# Substitutions in a minibinder against a fumarylacetoacetate hydrolase family protein

The target is a fumarylacetoacetate hydrolase family protein from Actinomycetes.

Target sequence: MRLGCIDGEAVLIRDDRYAGLAEPSAQRFATPGLVYGDWPGFLAWAAREPDLPWHRLDPKRLQAPVPVPGQVFGVGLNFHDHLAENGRAGTRPLPLTFTKFPSCITGPYDDVEIPLGGVDYEVELVLVIGRHADRVPADRAWDHIAGLTVGQDLSARGVQQGGQLSLAKSFRGFAPIGPWVTTPDELPDRDALDLRCWVNGELLQDGTTKDMVHNVPELIAFLSTVTPLRPGDLVFTGTPAGVGFFRTPQKFLAPADVVRSEIPGLGVIENRCIAPAAPGPYDQALGALAPRPPQPA

Starting binder sequence: MDEEERERLIKRIERFIKKFEKNLRYYKENPGEDSPFLIKMLKNLIKFLKKLLDYVKKNPDDPDLLALIDHFLDLMG

Predicted structure:
Amino acid sequence: MRLGCIDGEAVLIRDDRYAGLAEPSAQRFATPGLVYGDWPGFLAWAAREPDLPWHRLDPKRLQAPVPVPGQVFGVGLNFHDHLAENGRAGTRPLPLTFTKFPSCITGPYDDVEIPLGGVDYEVELVLVIGRHADRVPADRAWDHIAGLTVGQDLSARGVQQGGQLSLAKSFRGFAPIGPWVTTPDELPDRDALDLRCWVNGELLQDGTTKDMVHNVPELIAFLSTVTPLRPGDLVFTGTPAGVGFFRTPQKFLAPADVVRSEIPGLGVIENRCIAPAAPGPYDQALGALAPRPPQPA
Amino acid sequence: MDEEERERLIKRIERFIKKFEKNLRYYKENPGEDSPFLIKMLKNLIKFLKKLLDYVKKNPDDPDLLALIDHFLDLMG
């Protein structure tokens, strides 16, 4: 099953078609919030194969499939190849964890403002929580996951260098997700997914979830020991090697760049980088070292 | 602190300094719109890392602070 969002409405996705859940027979599930708010009820309803009108999908109408998550967790240094490019000897005994502010979530094809600050790309597998999880053992973790989606953990490295990890990752639009949520039964192997990121057609990240230091069950077990995970919460599970910060020369996003992110089986997201509508806090702190071109009205 | 762990931290800091010095030269030789910010960021990071390196080489008796330095390096990317 694939679940998207169009004009605030929850939609089922099949091939090049969608079915809206605001239909009278489906309206108890009309929005993503309503779907995840009763995930077991939704699965039971969908399993009866309700007769819905199907329409041609224009992919540009797709919004973030979980537009208003309650919590957004991020996990850092969770791929062995990414640890190696950081120069980290050995692994962390506990996952490096941070938050992205829920207001930074944006859609699979939305433009993203790129402030000054050395903005970096990070393709990530994103988990969507479907059932309340509190102190869940790892062997039950998948029972609490509604599905998977593609995400970008965009990061302002200059802000990050000051120890402001969550702020650096939470500028408006810094969490593109989508194109939809895919339920795990749609995947031949939910534990072995490839992650790829291109900038302007150049392949910059090419990794696999088989390289995770802490796998999906271990992340859910750990996080749910710290705090309850709720339906509609998101978990960004880490990024593979190839981030711009560790390249020589460093490679950061600029206006007009296009970031393409793919996880085969989950789909593709693609975001165009644009100049900010107004000067940011780093422009002011640097005394307007380089004024930005104004965006077209 | 284990001497092996201290030597690993020294090597880690030295790797960062070398990489950032190379990047600093690149931005000075290839200026762009973000280059003034990136040059300032890299200069500050290199200066800070050189002080940490000197501290770690001279002060092996502070294992808690060395562990915090290692954690700070984890946050950089």

Every structure and binding effect described here is a computed prediction rather than a measurement.

## R12D, K22S, N23I and D70Q

Problem: Are R12D, K22S, N23I and D70Q together predicted to weaken binding?

Solution: Yes, severely. In the parent sequence, the binder's Arg12 hydrogen-bonds to target Asn86, Lys22 rests against target Thr248, and Asn23 hydrogen-bonds to the backbone of target Gln250. All three sit in helix 1, while Asp70 in helix 3 only grazes target Arg88. An isoleucine side chain cannot hydrogen-bond, which may matter at position 23, but the variant has no reliably modelled placement and no single substitution can be blamed. The parent stays.

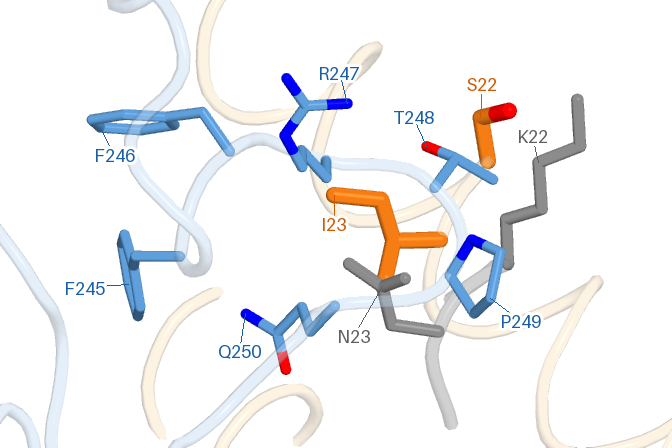
N23I and K22S beside target residues Phe245 to Gln250, with old side chains in gray, new ones in orange and the target's residues in blue. In every panel, a dashed line is a polar contact in that particular model; only those that persist from model to model count as bonds in the text.

## R12E, F16W, F72S and L75M

Problem: What does combining R12E, F16W, F72S and L75M do to the interaction with the target?

Solution: It is predicted to loosen it, so the parent is kept. Besides replacing Arg12, this variant enlarges the binder's Phe16, which lies against target Asn86 and Phe246, and changes Leu75, which meets target Leu96. The binder's Phe72 has no lasting target contact, though a small, polar serine could disturb the helix bundle. The modelled complex is too uncertain to separate these effects.

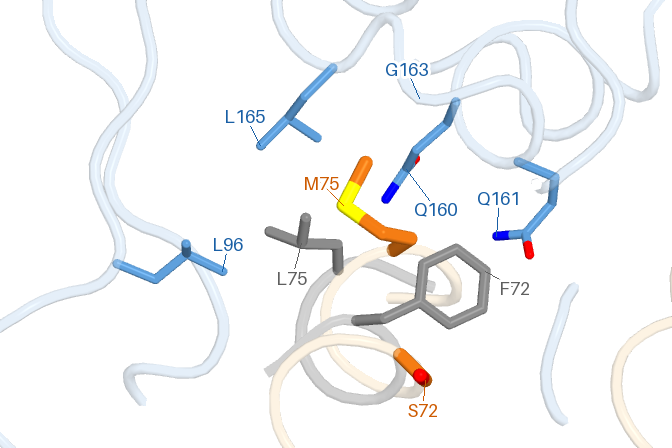
L75M and F72S, shown with target Leu96, Gln160, Gln161 and Leu165.

## L52A

Problem: What is the expected binding outcome of L52A?

Solution: Probably improved binding. Neither leucine nor alanine at this helix 2 position touches the target consistently. Elsewhere, the backbone of binder Leu73 gains a hydrogen bond to target Asn86, while binder Lys19 and Asn23 lose their packing against target Phe246 and Pro249, respectively. A smaller side chain may let the helices settle differently, but the contacts do not clearly explain the gain. L52A joins the parent sequence.

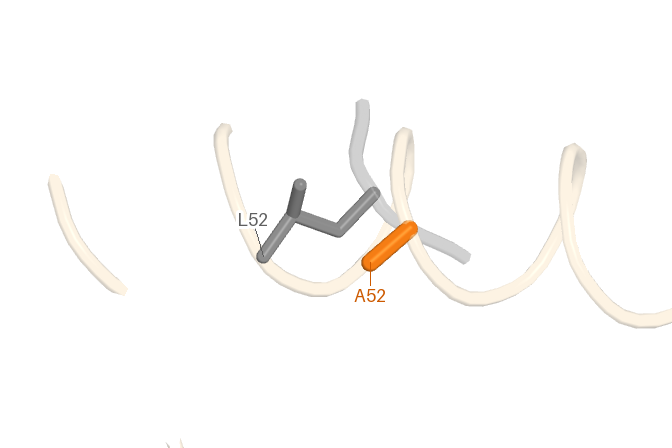
L52A, with no target residue near enough to be drawn.

## R12Q

Problem: Is the R12Q variant predicted to outperform the parent sequence in binding the target?

Solution: Yes, it comes out ahead. The binder's Arg12 hydrogen-bonds to target Asn86 but also holds a positive charge close to target Arg88. Neutral Gln12 instead hydrogen-bonds to Arg88 and the backbone of Gly87, and the binder's Phe16 and Asp70 make new contacts with Arg88.

Some hydrogen bonds elsewhere are lost, including the one just gained by Leu73. The likely benefit is relief of charge repulsion by a long, polar side chain. Acidic replacements also remove the positive charge, but they appear only among other substitutions in poorer variants, so they offer no clean comparison. R12Q is carried forward.

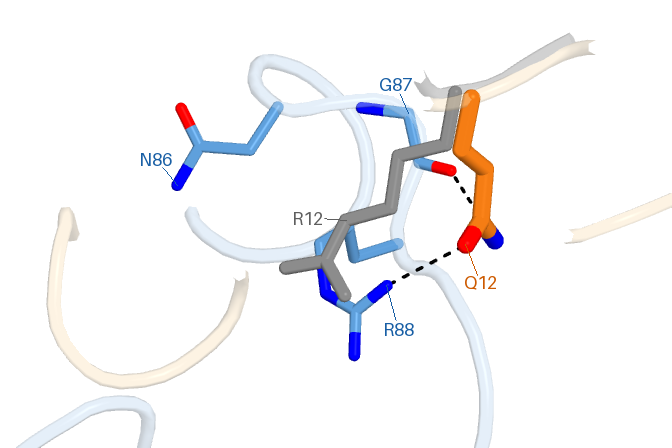
R12Q next to target Asn86, Gly87 and Arg88.

## L73F

Problem: Does the modelled binder hold the target better with L73F?

Solution: No, much worse. The binder's Leu73, in helix 3, leans against target Arg88. Phe73 gives up that contact and makes a backbone hydrogen bond to target Asn86. Meanwhile, binder Gln12 loses its hydrogen bonds to Arg88 and Gly87 and turns to the Asn86 backbone. The rigid ring may fit poorly beside this target loop. The parent keeps Leu73.

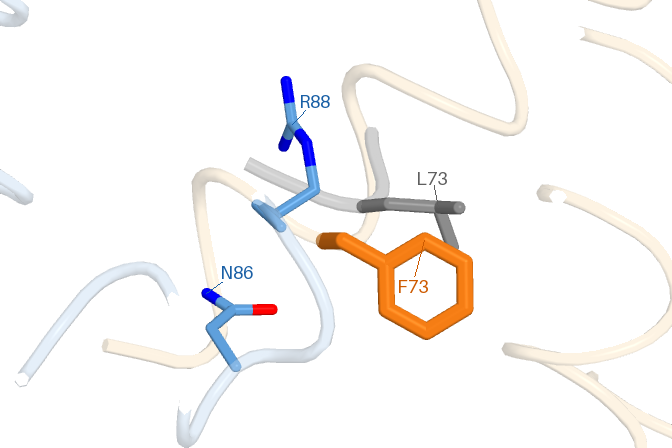
L73F with target Asn86 and Arg88.

## N23W

Problem: Is N23W expected to strengthen or weaken the complex?

Solution: It weakens the predicted complex greatly. In the parent, binder Asn23 sits against target Gln250. Trp23 keeps that contact, reaches Phe246 and hydrogen-bonds to Thr248, but its neighbours suffer. Binder Phe16 loses both Arg88 and Phe246, and Lys19 loses its hydrogen bond to the Phe246 backbone. The large indole probably gains its contacts by displacing the rest of helix 1. Asn23 remains.

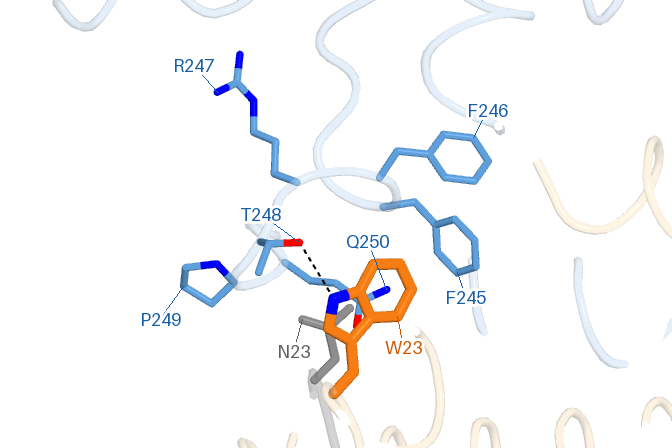
N23W alongside the target segment from Phe245 to Gln250.

## Y55F

Problem: Does Y55F weaken predicted binding?

Solution: No, binding looks unaffected. This helix 2 position makes no persistent target contact with or without the hydroxyl group. The binder's Asp34 loses a hydrogen bond to the backbone of target Gly117, at no evident cost. The substitution is not adopted.

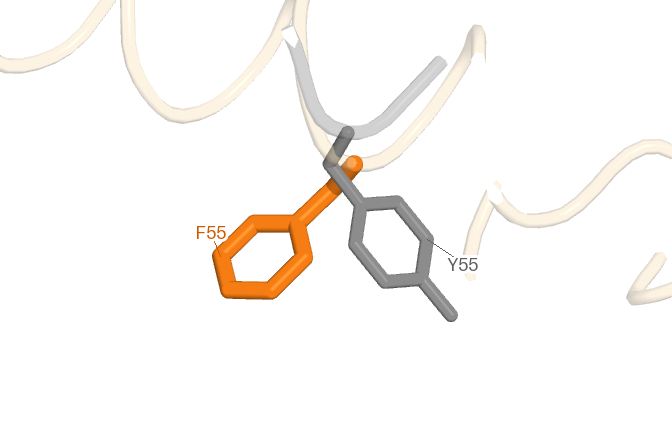
Y55F, which has no target residue close enough to show.

## F20Y, P36E, L38Y and D70E

Problem: What happens to the interaction when F20Y, P36E, L38Y and D70E are made together?

Solution: It is predicted to loosen sharply. The binder's Phe20 and Leu38 normally make nonpolar contacts with target Phe245 and Phe252, respectively. Pro36 just brushes target Leu289, and Asp70 forms a salt bridge with target Arg88. The tyrosines may bring unwelcome bulk and polarity to the aromatic patch, but without a dependable model of the complex that remains a guess. The parent is unchanged.

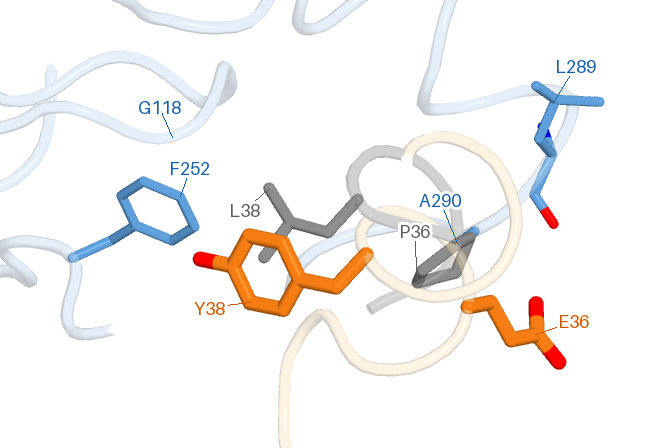
L38Y and P36E near target Gly118, Phe252, Leu289 and Ala290.

## F16L, D34A, F37E and L73V

Problem: What binding outcome is expected from F16L, D34A, F37E and L73V?

Solution: Probably diminished binding. The binder shifts on the target. In helix 2, its Phe37 had nestled among target Gly117, Gly158, Tyr282 and Leu286, whereas Glu37 meets only Ala288. Ala34 lacks the contacts of Asp34 with target Leu116 and Gly117, and the smaller Leu16 and Val73 no longer reach target Arg88. Putting a charge in a largely nonpolar site is a plausible cause, though it is not tested alone. None of these substitutions is kept.

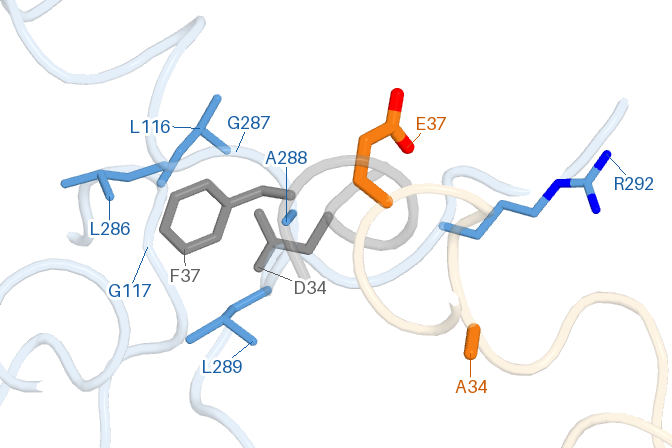
F37E and D34A with target Leu116, Gly117, Leu286 to Leu289 and Arg292.

## Y27I

Problem: Does the Y27I variant outperform the parent sequence in predicted binding?

Solution: No, it underperforms. The binder's Tyr27, in helix 1, both lies against target Gln250 and hydrogen-bonds to it. Isoleucine is shorter, has no hydroxyl group and hardly reaches that residue. Either loss could account for the decline, and Tyr27 stays.

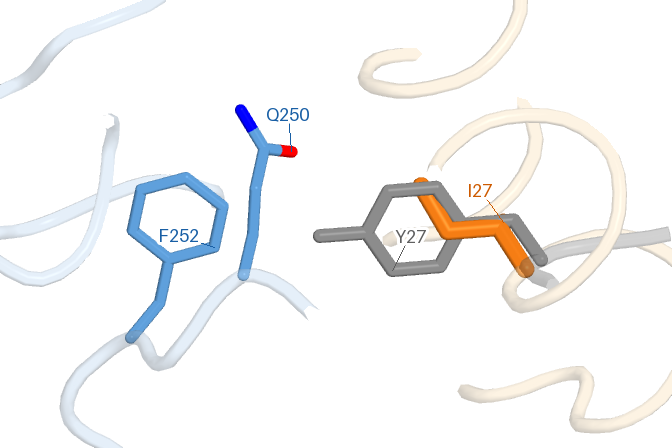
Y27I beside target Gln250 and Phe252.

## K19L, F37Y, N59Y and D70Q

Problem: Is the binder predicted to bind better with K19L, F37Y, N59Y and D70Q?

Solution: Yes, better. Binder Leu19 trades the lysine's hydrogen bond to the backbone of target Phe246 for nonpolar packing, which suits an aromatic partner. Tyr37 keeps the same target neighbours as Phe37, and loop position 59 stays out of contact. Gln70 rests against target Arg88 without the aspartate's salt bridge or backbone hydrogen bond.

Elsewhere, binder Gln12 swaps its bonds to Gly87 and Arg88 for one to Asn86, and Asn23 regains its bond to the Gln250 backbone. The credit belongs to the group, especially as D70Q also appears in the much poorer first variant. All four substitutions enter the parent sequence.

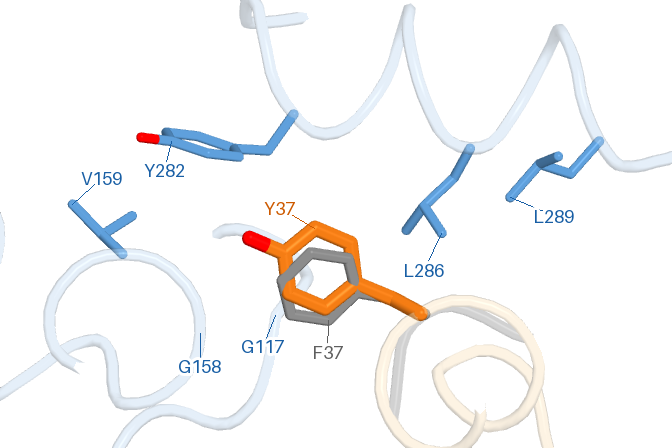
F37Y among target Gly117, Gly158, Val159, Tyr282, Leu286 and Leu289.

## Y27F

Problem: Does Y27F strengthen or weaken the modelled complex?

Solution: It weakens it. The binder's Phe27 still lies against target Gln250 but cannot hydrogen-bond to it, and small contact gains elsewhere do not compensate. Since isoleucine also falls short here, the hydroxyl group appears to matter, beyond any packing from the ring. Tyr27 is retained.

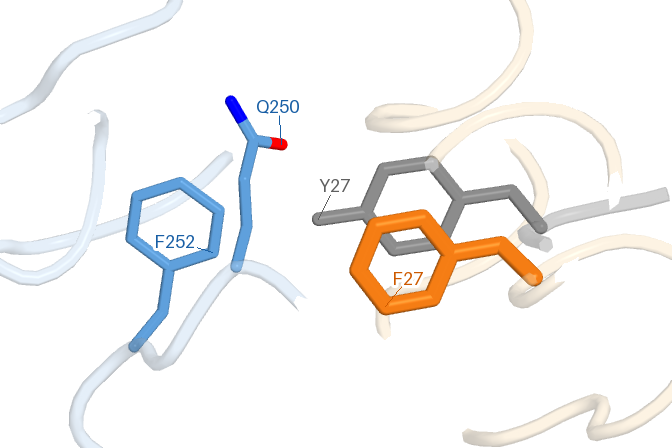
Y27F with target Gln250 and Phe252.

## F72Y

Problem: Is F72Y predicted to weaken binding?

Solution: No, it makes little difference. Neither ring at this helix 3 position engages the target steadily, so the added hydroxyl group seems to be tolerated without being useful. The parent keeps Phe72.

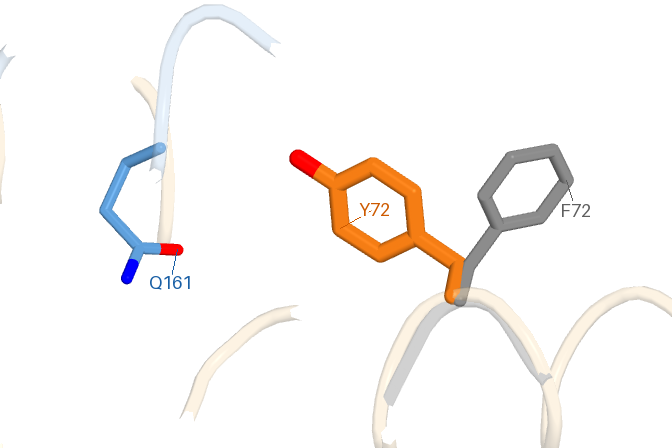
F72Y near target Gln161.

## L75S

Problem: What does L75S do to the predicted interaction?

Solution: Nothing notable; the interaction holds. Binder Ser75 loses the leucine's contact with target Leu96 but preserves the backbone hydrogen bond to Gln160. Nearby, binder Asp74 adds packing against target Arg92, and the backbone of Gly77 bonds to target Arg157. These gains may offset the loss, or the backbone may matter more here than the side chain. Leu75 stays in the parent.

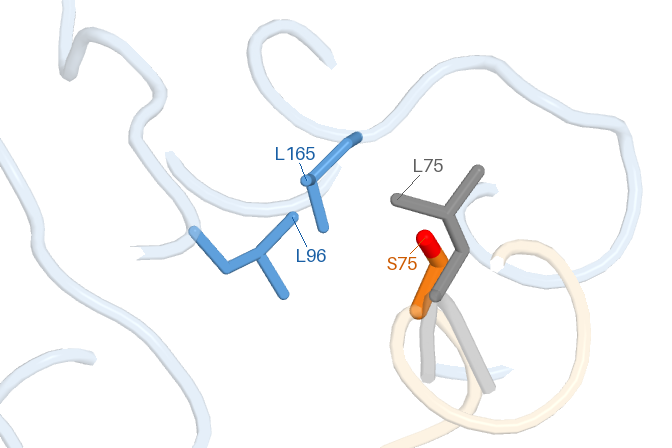
L75S beside target Leu96 and Leu165.

## M41Y, L73Q, M76T and G77I

Problem: What is the expected outcome of M41Y, L73Q, M76T and G77I together?

Solution: Probably much diminished binding. In the parent, binder Met41 in helix 2 touches target Gln161 and Phe245, while Leu73 only skims Asn86. At the binder's C-terminus, the backbones of Met76 and Gly77 hydrogen-bond to target Gln161 and His82, respectively. Branched side chains could hinder this tail, and tyrosine could crowd position 41, but the variant cannot be placed reliably enough to tell. It is set aside.

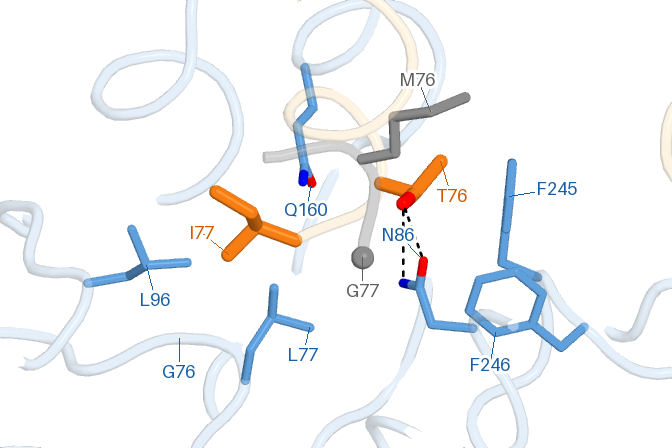
G77I and M76T with target Leu77, Asn86, Leu96, Gln160, Phe245 and Phe246.

## The resulting design

The best design carries R12Q, K19L, F37Y, L52A, N59Y and D70Q. Its predicted binding is far better than that of the starting sequence, and its interface is modelled with confidence.

Final binder sequence: MDEEERERLIKQIERFIKLFEKNLRYYKENPGEDSPYLIKMLKNLIKFLKKALDYVKKYPDDPDLLALIQHFLDLMG

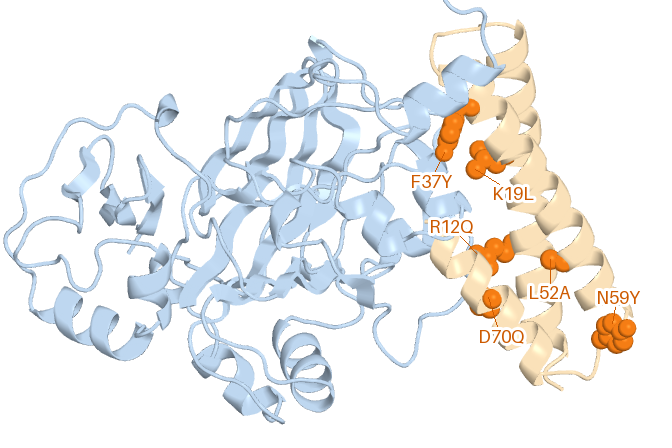
The whole final complex, with the target in pale blue, the binder in pale orange and side chains that differ from the start as orange spheres.

## What this target wants from a binder

Along the binder's helix 1, the predictions favor neutral, polar Gln12 beside target Asn86 to Arg88, and compact Asn23 and hydroxyl-bearing Tyr27 at target Gln250. Between them, nonpolar Phe16, Leu19 and Phe20 cover target Phe245 and Phe246.

In helix 2, the favored design places an aromatic ring at position 37 near target Tyr282 and Leu286, with nonpolar Leu38, Met41 and Leu45 against Phe252 or Phe245. Alanine is preferred to leucine at position 52, away from the interface. Near the C-terminus, acidic Asp74 pairs with target Arg88 and Arg92, and the backbone of residues 75 to 77 bonds to Gln160, Gln161 and His82. Many of these roles rest on modelled contacts rather than individual substitutions.

The predictions argue against arginine at binder position 12, bulky rings at 23 or 73, and removing the hydroxyl group at 27. More tentatively, they discourage a charge at 37 and rebuilding the C-terminal tail.